The target is the chi subunit of DNA polymerase III from an unclassified gammaproteobacterium.

Target sequence: MTRVDFYVLPEGAAPMRFACDMAARILADQLNVHIHADSRADAVALDGMLWTFRDISFLPHALADDRTPDPAPIIIGWLGQAPTTDAVLINLSHELPDFAGGFRRVIEPVAASPEARAESRERYRQYRELGWELSSQQMDQDQGHANL

Starting minibinder sequence: MSEEEFKKIIEKAEKYAKALVKALEKGEAGEVYLKFIKYAKKLAIARYSFKRKGEGIFEERYEKILKYRKKQRKLIKKNPELAEKLRKLYESQ

Predicted structure:
């Protein structure tokens, strides 16, 4: 049974920055992460952000099309295919990827814009119709972090 | 991966970390920037793999590379025009 956790972000907070912070926290709990983006261009932007978002962060990550000698614990994808892993999915795309049901936990960051909130309400309804477990929390401006 | 492969990765990452500092001091970076990122990403994965096996090897060299990274970020922050060129270079690959 898939669980979806919605994180409603404050005005000015970026979903990509939230995803970076959340991925680092999930990895610290020794769990793998798959981050799903709308396009390769978005995935490359996130990849660059993961590289630079902390002063001295060498967070182990790779794009889904990278060849690496060992598997990376954080993978950034943008296509309809993702490895089935014991991982947390962070959805940064505008729609639910068709592989999401294979994950036990999905994280949905929601930007503060009226458009993003409307999209999120529609996805919430769709997940409920699938019978998935749902939660939602409002993040405040003092912290961009979620409890794990 | 083998310890020998990890050694080659960290040697390359250190080489390009140092070279990137020098290039940034001249207001240049081009290909050296992309090479550093390539090997720093490989370094992060290799280190993670070995640490999960209980093997924290080459940690002194890793800390040296982090010091070069701090210098790089300081130099980029001082030069916004260069920072924008590097961002565009990275995104165009």

All structures and binding effects described here were inferred by computation, and none was observed experimentally.

The first round made the binder mutations S49→A/I65→K. S49, in helix 2, had hydrogen-bonded to target D70, while I65, in helix 3, had rested against target F58. When the pair was introduced into the starting design, predicted binding declined. A49 still touched D70 but lacked the hydroxyl for that bond, and K65 only grazed F58. Binder R69 also lost its hydrogen bond to the backbone of target W51. Either mutation could have been responsible, and neither was kept.

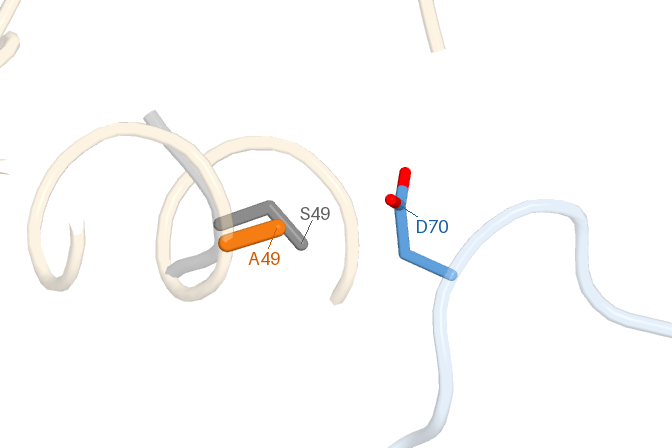
S49→A is shown near target D70, with the old side chain gray, the new one orange and target residues blue. In every panel, a dashed line is a polar contact in that particular model; some don't hold up in repeat predictions, and the text doesn't count them.

Round 2 tried M1→N/R69→M. The binder's M1 had touched target P69 and made a backbone hydrogen bond to D70. R69, in helix 3, had lain against target W51 and F58, hydrogen-bonding to the W51 backbone. The predicted effect on binding was detrimental, and the pair was dropped. N1 found no stable partner, and M69 retained only F58. Methionine cannot replace arginine's hydrogen-bond donors, which may explain part of the decline.

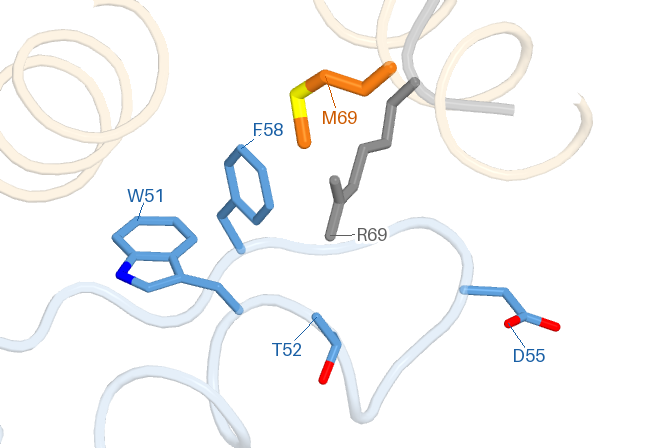
R69→M is shown with target W51, T52, D55 and F58.

Round 3 changed helix 2 with F36→I/A44→L. F36 had leaned on target W51, and A44 had sat against target F58 and P60. The binder with these mutations was predicted to underperform the running best by a wide margin. I36 lost touch with the target. L44 kept both neighbors, but binder Y62 and I65 came away from F58. The larger leucine may have crowded this patch, though its effect was not isolated. Both mutations were discarded.

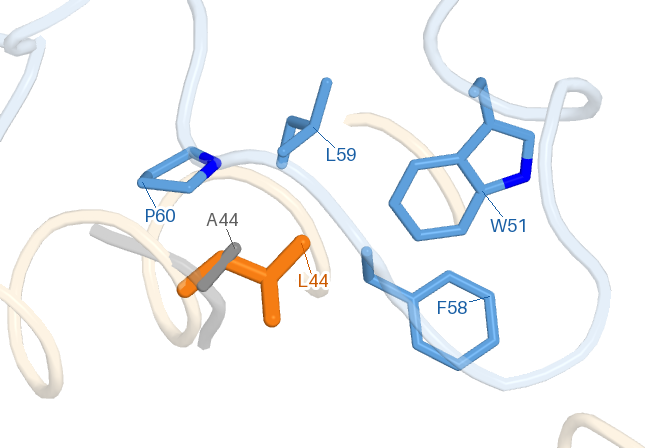
A44→L is shown with target W51, F58, L59 and P60.

Round 4 introduced K41→F/L66→M. K41, in helix 2, had formed a salt bridge with target D47 and touched W51 and H61. L66, in helix 3, had contacted target F58. Relative to the running best, the pair made the modelled interaction far weaker and was set aside. The variant could not be placed reliably on the target, so its contacts were unknown. Losing the charge that paired with D47 was a plausible cause, but methionine might also have contributed.

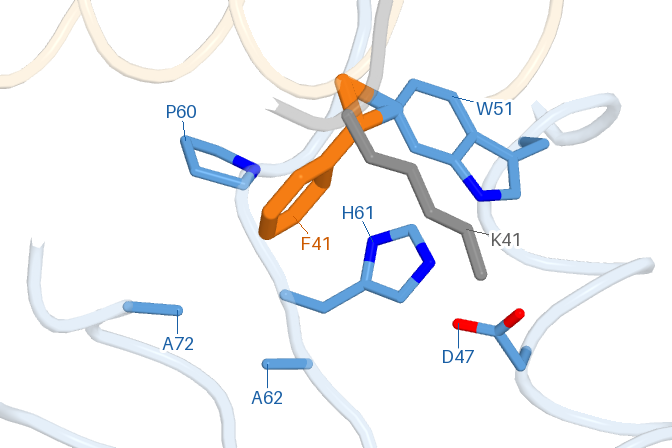
K41→F is shown with target residues including D47, W51 and H61.

Round 5 tested I37→W/Y62→D. I37, in helix 2, had touched target W51, and Y62, in helix 3, had touched target F58. Basically, the pair pushed predicted binding sharply downward, and it was not retained. Again no trustworthy binding arrangement emerged. Tryptophan may have been too bulky beside W51, or aspartate too costly to bury against the nonpolar F58 ring.

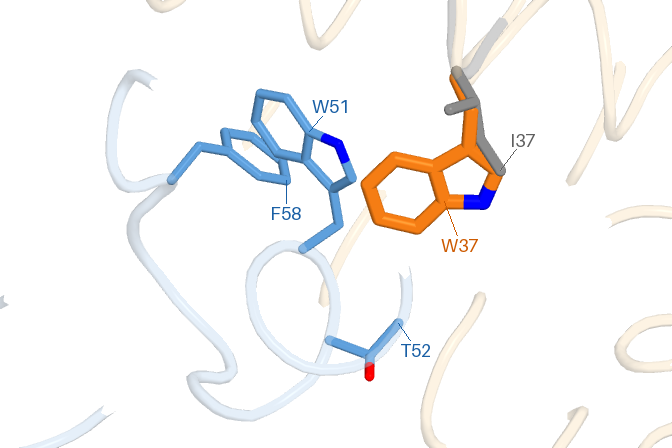
I37→W is shown with target W51, T52 and F58.

Round 6 made V32→L/S49→H, both in helix 2. V32 had no consistent target contact, whereas S49 had its hydrogen bond to target D70. With the running best as the baseline, the pair raised predicted affinity and was carried forward. L32 remained out of contact. H49 touched target D70 and P71 and hydrogen-bonded to the P71 backbone. Histidine's longer reach along this loop offered the more visible explanation, although an indirect benefit from leucine could not be excluded.

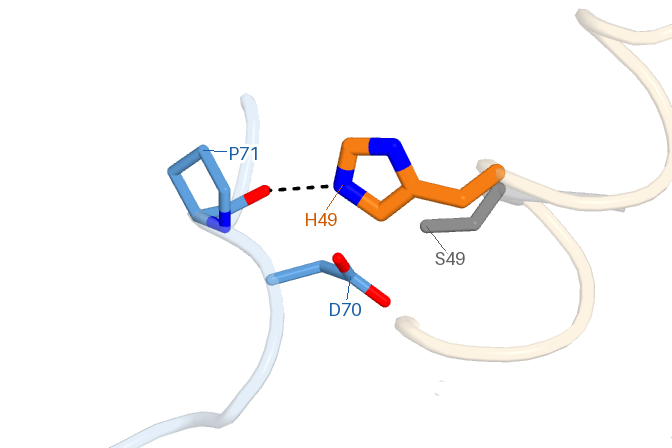
S49→H is shown with target D70 and P71.

Round 7 made the single mutation R73→E in helix 3. R73 had touched target T52 and D55 and hydrogen-bonded to the T52 backbone. When glutamate was introduced into the running best, computed binding declined, so arginine stayed. E73 barely reached D55, and binder R69 lost its bond to the backbone of target W51. The reversal probably hurt by removing a hydrogen-bond donor and placing negative charge near an aspartate.

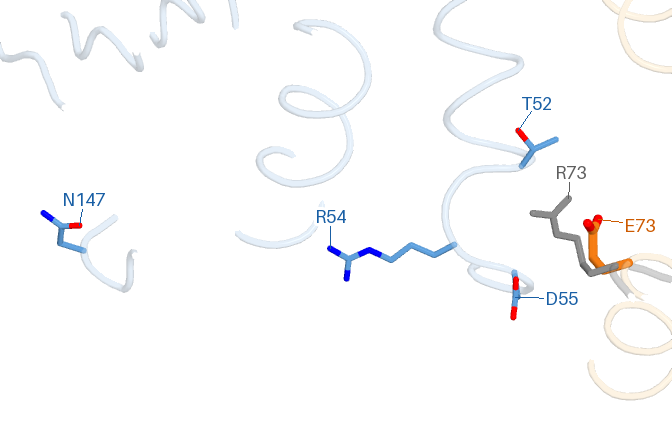
R73→E is shown with target T52, R54, D55 and N147.

Round 8 tried A40→G in helix 2, where the alanine had touched target W51 and F58. The predicted effect on binding was favorable, and the variant became the running best. G40 only brushed W51, but binder K41 gained a salt bridge to target D66, and binder Y90 reached target V44. Glycine usually destabilizes a helix, yet removing the methyl group here may have let the surrounding surfaces settle together more closely.

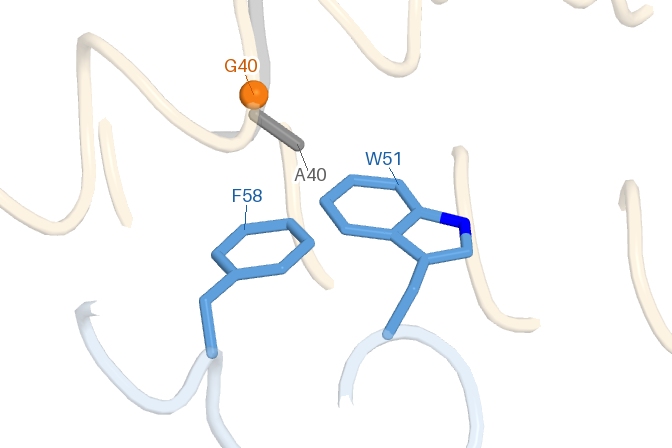
A40→G is shown with target W51 and F58.

Round 9 tested I65→V, shortening a helix 3 side chain that had rested on target F58. The binder with this mutation roughly matched the running best in predicted binding. V65 still contacted F58, suggesting that a slightly smaller branched, nonpolar residue could do the same job. With no clear gain, I65 was retained.

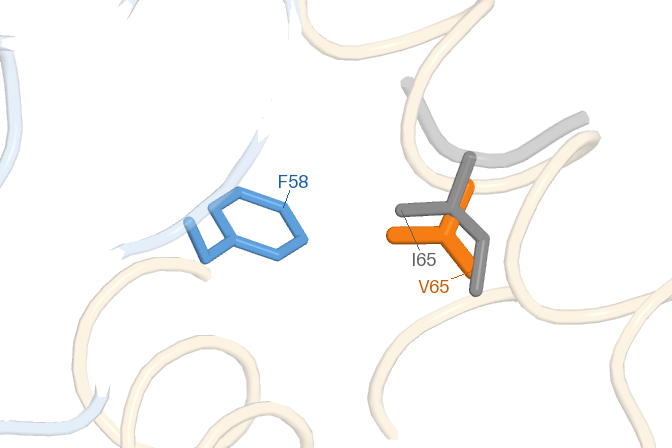
I65→V is shown with target F58.

Round 10 introduced K42→D/Y90→D. K42, in helix 2, had only skimmed target R67. Y90, in helix 4, had covered target V44, D47 and G48 and hydrogen-bonded to D47. Relative to the running best, the pair made the predicted interaction weaker and was rejected. D42 touched target P69, D90 kept only slight contact with V44, and binder K41 lost its bridge to target D66. Trading a broad ring for a short acid near D47 was a likely liability, though it was not tested alone.

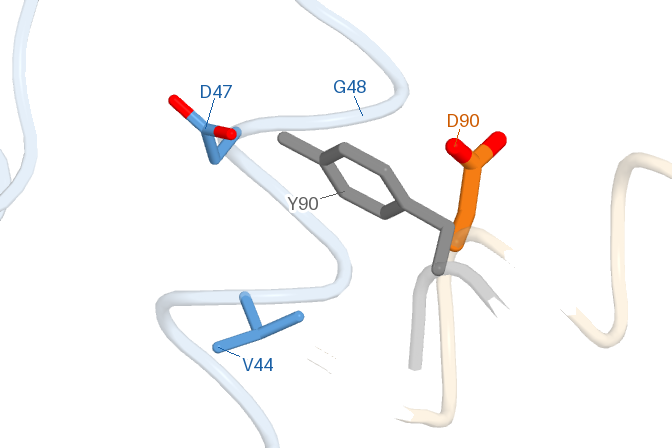
Y90→D is shown with target V44, D47 and G48.

Round 11 made R69→N. In the running best, R69 had touched target F58 and hydrogen-bonded to the backbones of target W51, R54 and S57. Basically, the mutation pushed predicted binding steeply downward, leaving no dependable model of the complex, and R69 stayed. Asparagine can donate hydrogen bonds but was probably too short to span these sites. Together with the earlier methionine variant, this suggested that the position needed both length and a polar, preferably positive, tip.

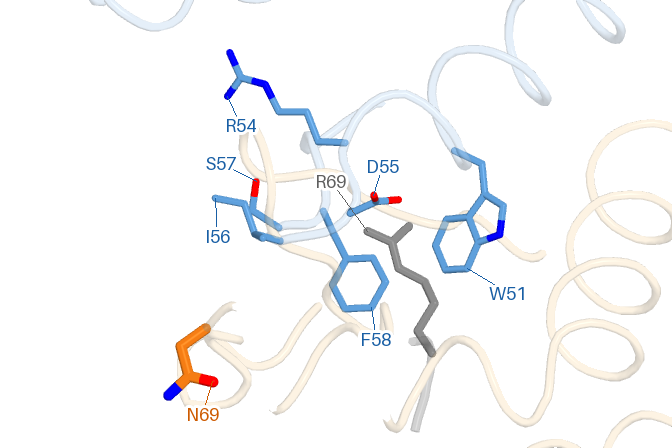
R69→N, laid onto the earlier design's pose, is shown with target W51, R54, D55, I56, S57 and F58.

Round 12 tried Y90→E/Q93→W. Y90 had contacted target V44, D47 and G48, while the binder's terminal Q93 had made a backbone hydrogen bond to target R40. With the running best as the baseline, the pair lowered predicted affinity and was left behind. E90 scarcely touched V44, and W93 made no lasting contact. Like aspartate, glutamate failed to reproduce the tyrosine's contacts, consistent with an acid being unsuitable near D47, although both tests included a second mutation.

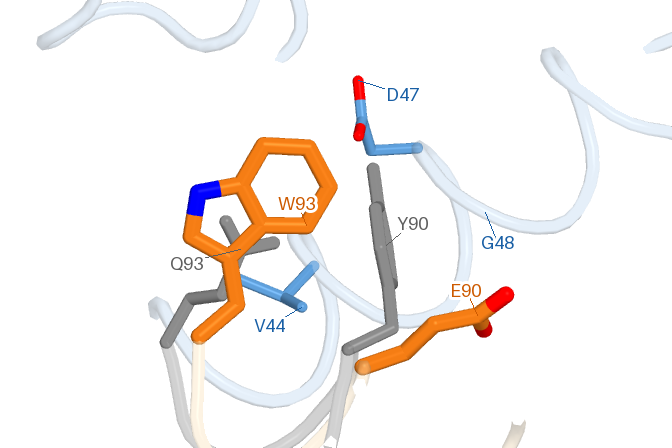
Y90→E/Q93→W is shown with target V44, D47 and G48.

Round 13 tested F36→Y/L66→F. F36 had touched target W51, and L66 had lain against target I56, S57 and F58. When the pair was introduced into the running best, modelled binding declined, so it was not adopted. Y36 still met W51. F66 exchanged I56 for D55, and binder R69 lost its bond to the backbone of target S57. The bulkier ring at 66 may have disturbed that neighboring arginine, but the added hydroxyl at 36 could also have mattered.

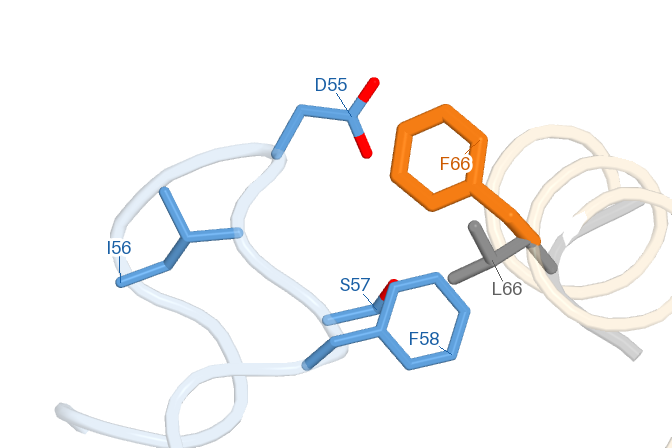
L66→F is shown with target D55, I56, S57 and F58.

Round 14 made I37→A/Y62→F. I37 had touched target W51, while Y62 had contacted target F58 and hydrogen-bonded to its backbone. The predicted effect on binding was favorable, and both mutations were carried forward. A37 still touched W51, and F62 stayed against F58 without the hydrogen bond. Binder K70 and E91 gained contact with target I56 and A45, respectively, while others lapsed, including binder K41's bridge to target D66. The contacts did not clearly explain the gain. A small residue at 37 and a nonpolar ring at 62 may have fitted better, the opposite choices to those of round 5.

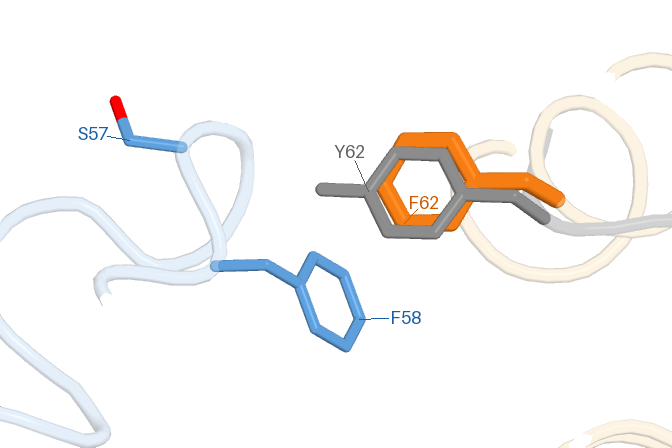
Y62→F is shown with target S57 and F58.

Round 15 changed helix 3 with I65→Y/K70→F. By then I65 had only grazed target F58, and K70 had touched target I56. The binder with these mutations was predicted to underperform the running best, and they were dropped. Y65 contacted F58, but binder L66 lost that contact, and F70 had no regular partner. Tyrosine may simply have displaced a useful neighbor, though the loss of lysine could have counted too.

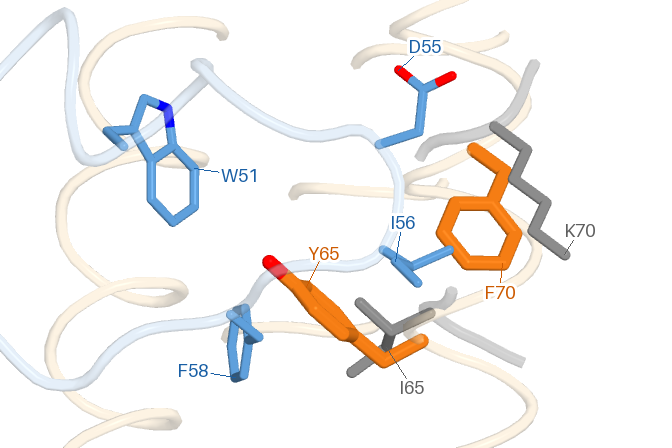
I65→Y/K70→F is shown with target W51, D55, I56 and F58.

The best design overall came from round 14 and carried V32→L/I37→A/A40→G/S49→H/Y62→F. It was predicted to bind far better than the starting design, with a confidently modelled interface.

Final sequence: MSEEEFKKIIEKAEKYAKALVKALEKGEAGELYLKFAKYGKKLAIARYHFKRKGEGIFEERFEKILKYRKKQRKLIKKNPELAEKLRKLYESQ

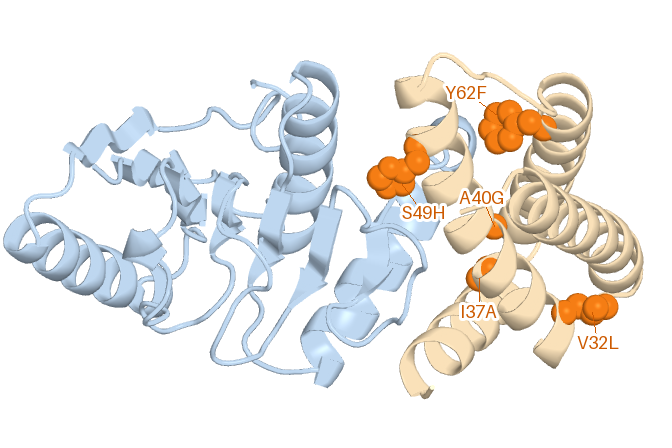
The whole final complex is shown with the target pale blue, the binder pale orange and side chains differing from the start as orange spheres.

The predictions favored a close, mostly nonpolar fit around target W51, F58 and P60. On the binder, that meant small residues at 37, 40 and 44, phenylalanine at 36 and 62, and aliphatic residues at 65 and 66. Binder I45 and Y48 also covered P60 but were never varied. Around this core, the favored designs had long, positive side chains: K41 paired with target D47, R69 bonded to the backbone near target W51 and D55, and R73 bonded to target T52 and D55. At the edges, they had H49 reaching the backbone of target P71 and Y90 hydrogen-bonding to target D47.

The predictions argued against extra bulk around target W51 and F58, acids at binder positions 62, 73 and 90, and replacing K41 or R69. The firmest lessons, from single mutations, were to keep arginine at 69 and 73, use glycine at 40, and allow either isoleucine or valine at 65. The other preferences came from paired mutations and remained more tentative.